# Fitting a minibinder to a DUF6285 domain

How can a small protein cover greasy side chains on another protein's helices while also suiting the polar groups among them? Burying hydrocarbon is usually favorable, but a buried polar group needs a partner to replace the water it loses. That is the problem posed by this target, a DUF6285 domain-containing protein from Pseudomonadota.

Target sequence: MQDRPAPDALLDIVEEFLRSRVLPETSGHTAFHLRVAINVLALVRREITLAPGLESDERDRLIALIGGDADTVALNAALCDAIADGRLDSEDKTLHAHLWQTTLEKMAVDQPRYAAFVEEISASPR

Starting binder, 88 residues: MSLFSKKKISKKEREEIIKKFEKQIEKTKKEIEKNPDDKLLKVVLKNREKFLNPPLLFIKHFSGTKEEINFLKEFTKEQNKEFDKLLN

All structures and effects here are computed, not measured, with each effect coming from a comparison of modelled interfaces. Every variant is built on and compared with the template, the best design so far. Mutations always refer to the binder.

## E68->I and L72->W

What happens with two greasy substitutions in helix 3?

Prediction: The variant binds far worse. In the template, E68 hydrogen-bonds to target H96 and rests on W100, while L72 lies against target W100 and M107. The variant has no reliable placement, so a lost bond and crowding are both only possible causes.

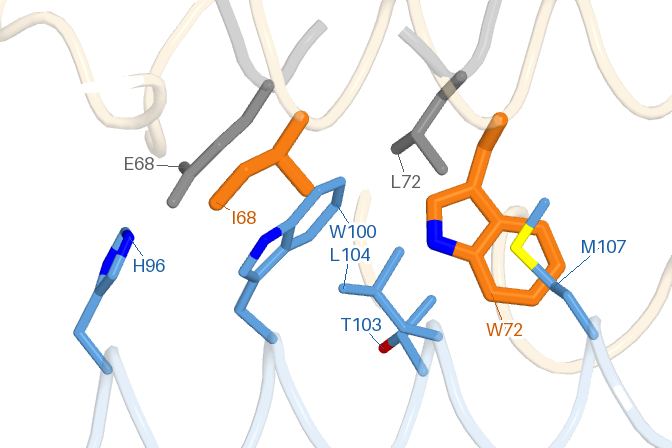
E68->I and L72->W, overlaid on the template's pose near target H96, W100 and M107, with old side chains gray, new ones orange and target residues blue. The close-ups each come from a single predicted structure, whose polar contacts are dashed; the text follows the consensus of the predictions, so the two can differ.

## E68->F and L72->F

How do phenylalanines fare at the same positions?

Prediction: Affinity falls steeply, again without a trustworthy pose. Phenylalanine cannot reproduce glutamate's hydrogen bond to target H96 and is bulkier than leucine, so either mutation could be responsible.

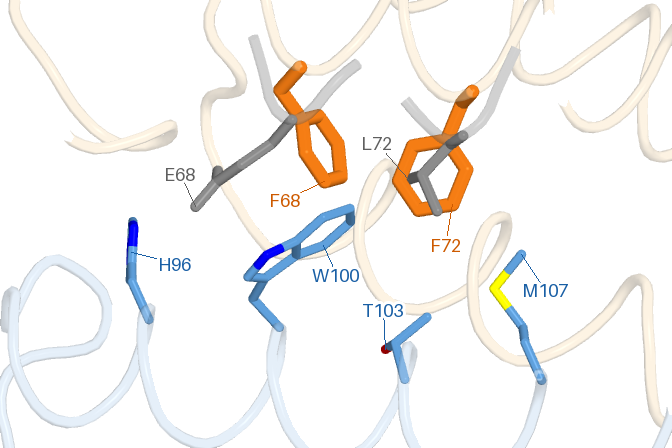
E68->F and L72->F beside target H96, W100 and M107.

## F62->W

Does a larger ring matter in the loop before helix 3?

Prediction: Binding is about the same, and the template stays. F62 touches target S90, L95, H96 and L99. Tryptophan keeps these, reaches E91 and D92, and hydrogen-bonds to H96. The added contacts bring no evident benefit.

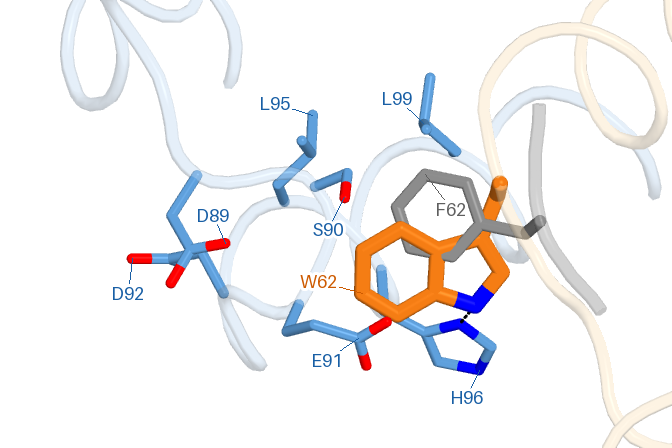
F62->W among target S90, E91, D92, L95, H96 and L99.

## F4->W and K50->W

What about tryptophans near the N-terminus and in helix 2?

Prediction: The variant binds worse. Neither original residue touches the target consistently, and the new complex cannot be placed with confidence, so the contacts leave this loss unexplained.

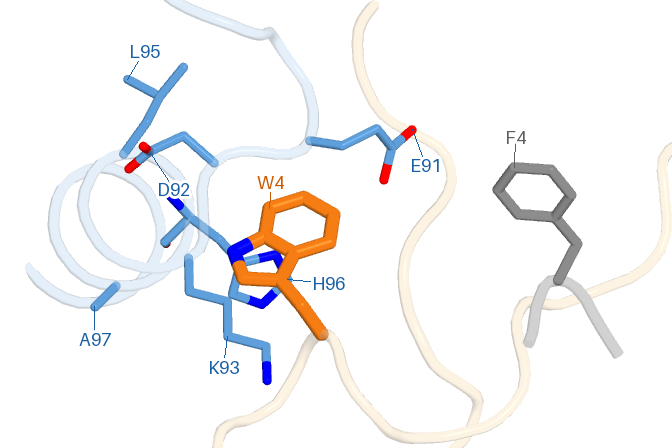
F4->W, overlaid on the template's pose near target D92, K93 and H96.

## F71->L and N88->D

What follows from a smaller side chain in helix 3 and an acidic final residue?

Prediction: Affinity is essentially unchanged, so neither mutation is kept. F71 spreads across target W100, L104, Y114, F117, V118 and I121, whereas leucine retains only W100 and F117, perhaps the ones that matter most. Residue 88 merely grazes target R35 in either form.

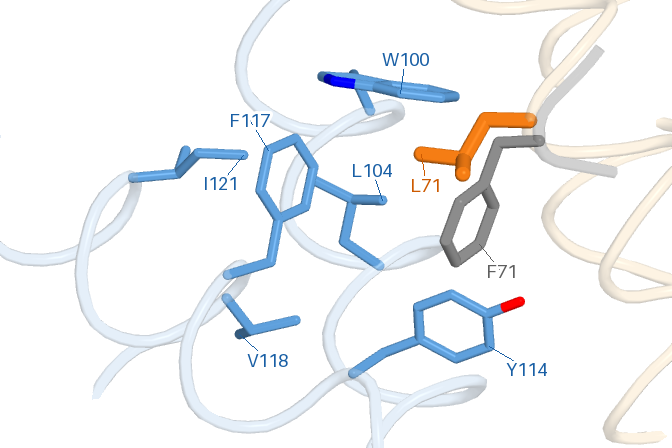
F71->L with target W100, L104, Y114, F117, V118 and I121.

## F71->W and L72->W

How does helix 3 respond to adjacent tryptophans?

Prediction: Binding weakens, and the pose becomes uncertain. Both original side chains lie against target W100, where two bulky indoles may not fit together.

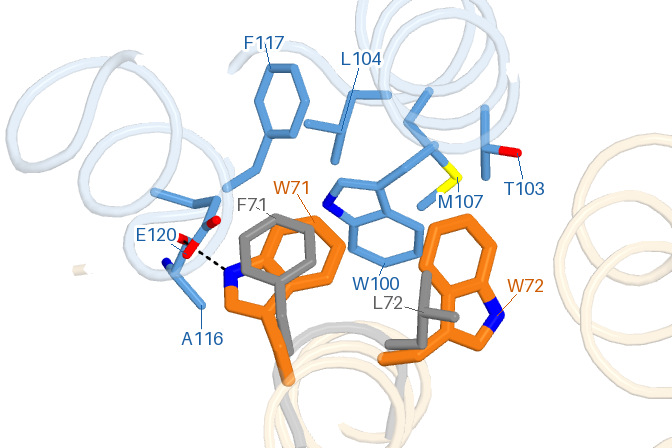
F71->W and L72->W near target W100, L104, M107 and F117.

## F75->P

What does proline do within helix 3?

Prediction: There is a large loss, with no dependable pose. F75 covers target M107, Q111, Y114 and F117. Proline removes that aromatic surface and lacks the backbone NH that a helix uses, so packing and fold may both suffer.

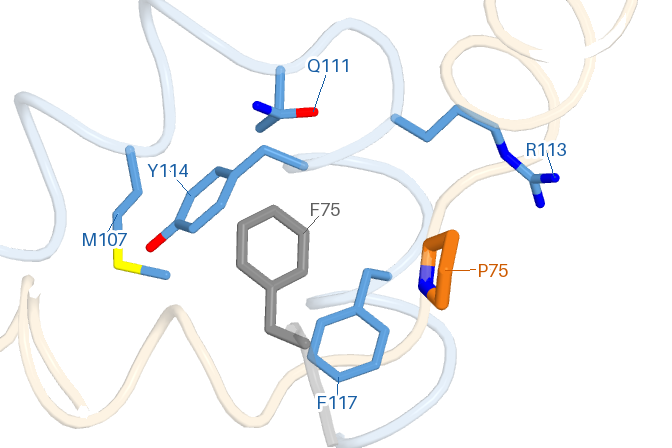
F75->P, overlaid on the template's pose by target M107, Q111, Y114 and F117.

## P54->S and L86->I

What comes of serine in helix 2 and isoleucine at the end of helix 3?

Prediction: Affinity rises, and this variant becomes the template. P54 sits against target T103 and K106, which serine only brushes. I86 keeps leucine's contacts with target R35, V36 and N39, and the backbones of I86 and K85 now hydrogen-bond to R35. Binder N47 also bonds to the backbone of target D110. The binder may be seated better, though neither mutation can be credited alone.

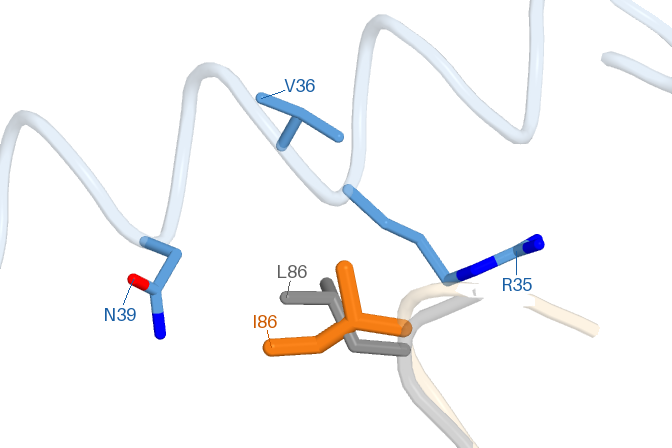
L86->I against target R35, V36 and N39.

## N88->Q

Does lengthening the last side chain make a difference?

Prediction: Binding holds level, and the mutation is dropped. Where asparagine hardly reaches target R35, Q88 forms a backbone hydrogen bond to it. A bond at a mobile chain end may be worth little.

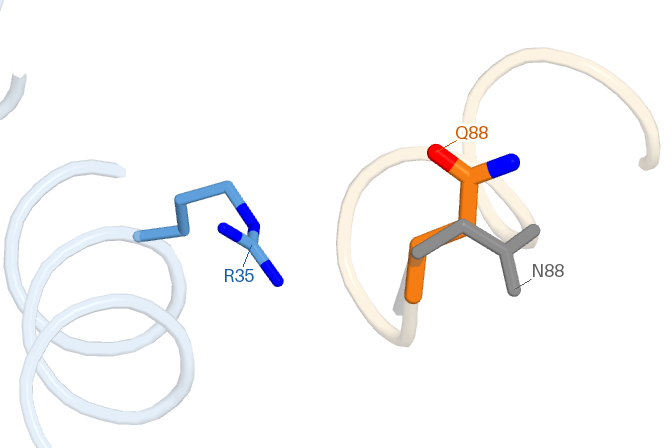
N88->Q next to target R35.

## L40->H and E82->D

How do histidine in helix 2 and a shorter acid in helix 3 fare?

Prediction: The variant binds worse. L40 nestles against target A37 and V40, while histidine only skims V36, and binder D38 loses its hydrogen bond to target H33. D82 keeps the salt bridge to target R113. A polar ring on a greasy patch is the likelier cause, but the mutations are not tested apart.

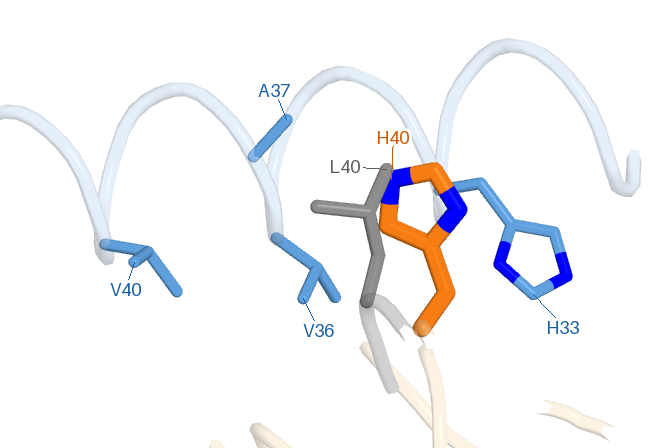
L40->H near target H33, V36, A37 and V40.

## F62->H

What does a small polar ring do in the loop?

Prediction: It brings a gain and joins the template. F62 now touches target S90 and L99; histidine keeps L99 and hydrogen-bonds to H96. Farther away, binder Q79, E82 and F83 settle against target P112. Since tryptophan also bonded to H96 without a gain, the wider adjustment may matter more than the bond.

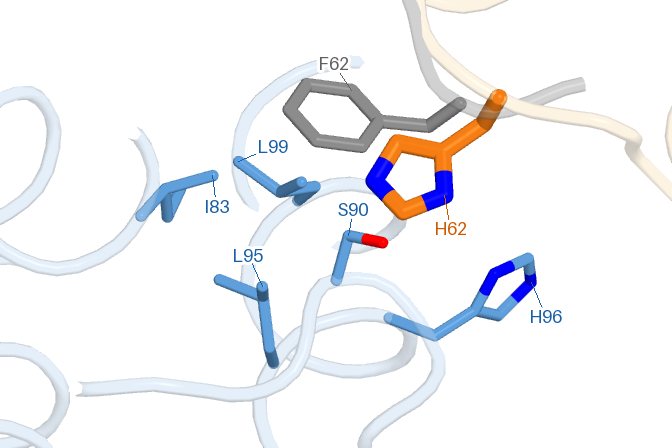
F62->H with target S90, L95, H96 and L99.

## E78->M

What if a helix 3 acid becomes methionine?

Prediction: Affinity drops. E78 has no lasting contact in this template, while methionine reaches target Q111 and F117. However, binder N47 loses its bond to the backbone of target D110, and L40 and F51 give up some packing. The new contacts seem to come at helix 2's expense.

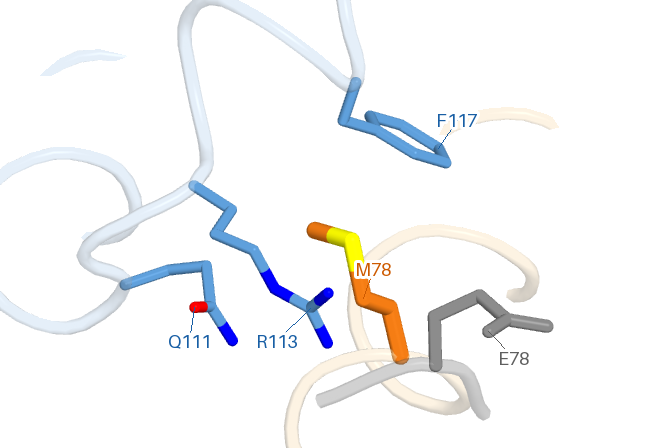
E78->M near target Q111, R113 and F117.

## E68->A

What happens when this helix 3 side chain is cut to a methyl group?

Prediction: The variant binds much worse. Alanine loses the hydrogen bond to target H96 and the contact with W100. The binder shifts, breaking helix 2 contacts with target N39, M107 and D110, which suggests that E68 helps position the whole interface.

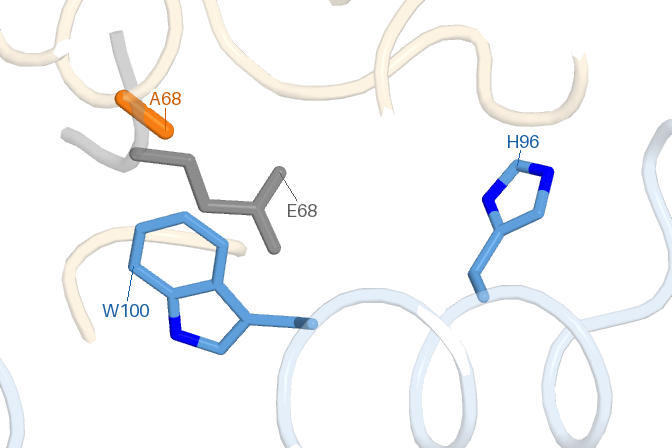
E68->A facing target H96 and W100.

## P55->L

How does leucine compare with proline in helix 2?

Prediction: The result is a loss. P55 fits against target M107, but leucine just brushes T103. Binder F71 and F75 gain contacts, while F51, E82 and F83 lose some. Proline's compact ring may set a local shape that leucine cannot hold.

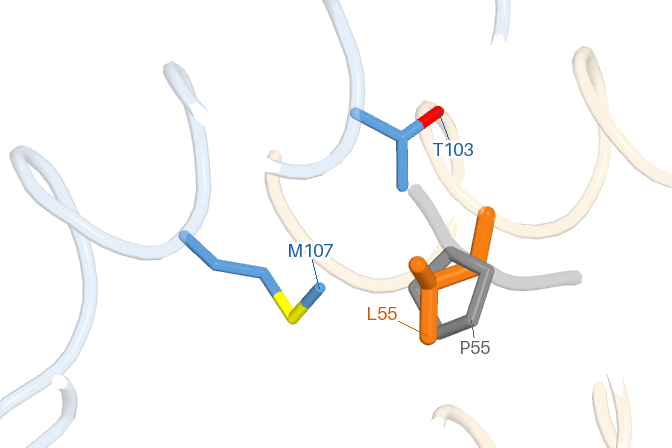
P55->L beside target T103 and M107.

## E68->I

What does isoleucine do here on its own?

Prediction: Affinity falls sharply, and no convincing pose emerges. Isoleucine offers hydrocarbon for target W100 but no hydrogen bond for H96. With the alanine result, this points to a need for glutamate's polar tip.

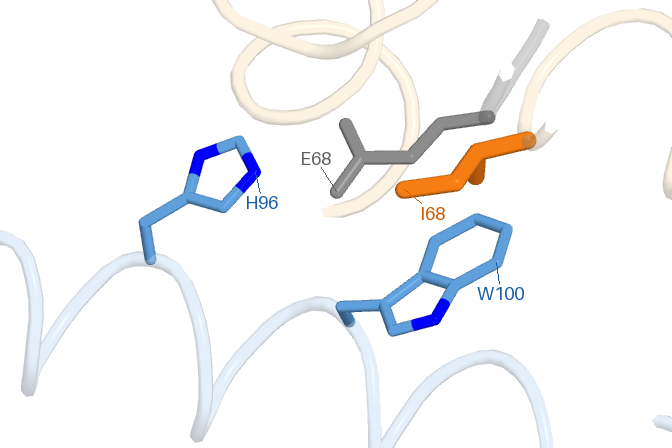
E68->I, overlaid on the template's pose at target H96 and W100.

## F51->W and E82->Q

What about a larger ring in helix 2 with a neutralized acid in helix 3?

Prediction: The pair causes a large loss. F51 touches target M107, D110 and Q111, but tryptophan keeps only D110. Q82 lets go of target P112 and R113, and binder L40 and P55 lose packing too. Extra bulk, lost charge or both could be responsible.

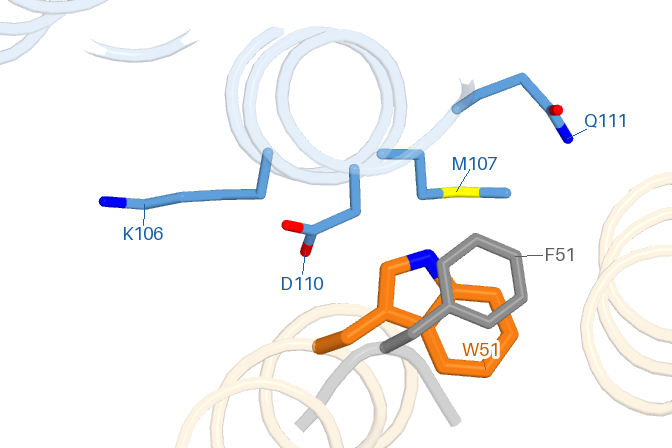
F51->W near target M107, D110 and Q111.

## N47->Q

Does one extra methylene in helix 2 matter?

Prediction: The variant binds better and becomes the template. Like asparagine, glutamine touches target L43 and D110 and hydrogen-bonds to the D110 backbone. It also bonds to target N39, so the longer reach plausibly lets it bridge two target helices.

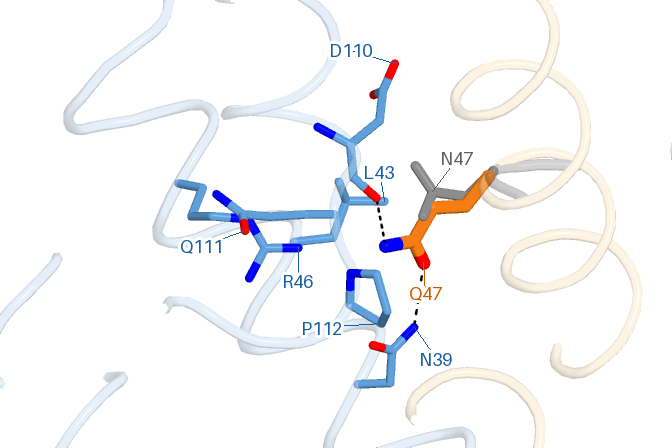
N47->Q among target N39, L43 and D110.

## K46->Q and H62->W

What follows from glutamine in helix 2 and tryptophan in the loop?

Prediction: Affinity barely moves, and the template stands. Residue 46 makes no regular contact in either form. H62 by now touches only target L99, and tryptophan adds I83, S90 and L95, again covering more surface without a clear benefit.

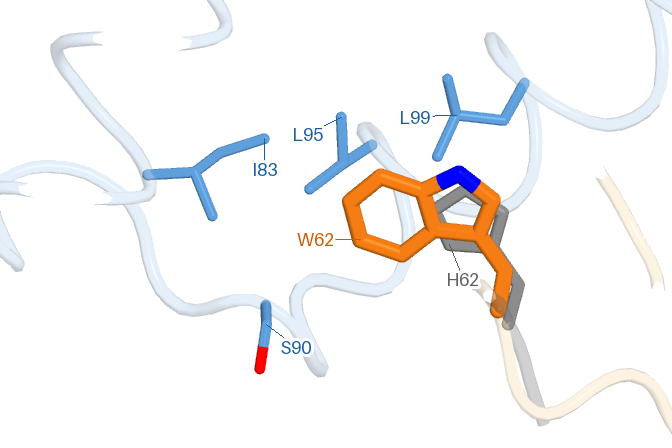
H62->W with target I83, S90, L95 and L99.

## The final design

The best design carries N47->Q, P54->S, F62->H and L86->I. It is predicted to bind far better than the start, with a confidently modelled interface.

Final sequence: MSLFSKKKISKKEREEIIKKFEKQIEKTKKEIEKNPDDKLLKVVLKQREKFLNSPLLFIKHHSGTKEEINFLKEFTKEQNKEFDKILN

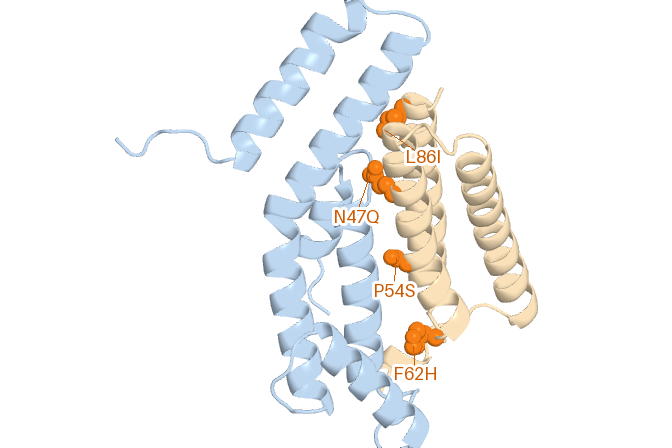
The final complex, with the target pale blue, the binder pale orange and side chains that differ from the start as orange spheres.

## What does this target want?

The predictions most clearly favor glutamate at binder position 68, facing target H96, and glutamine at 47, linking target N39 with the D110 backbone. Around these they favor a snug nonpolar surface: L40 on target V36, A37 and V40; F51 and P55 on M107; and F71, L72 and F75 across W100, M107 and F117. Position 71 appears to tolerate leucine. Histidine at 62 is favored over phenylalanine, though tryptophan is no clear setback. S54 and I86 are supported only as a pair, and the case for L40, F51, L72 and an acid at 82 near target R113 also rests on double mutations.

The predictions disfavor nonpolar residues at 68, proline at 75, leucine at 55 and methionine at 78. Every variant with a larger ring at 51, 71 or 72 also loses predicted affinity, though always with a second mutation present. On this site, the modelled gains come with well-placed polar groups and small adjustments of fit rather than added bulk.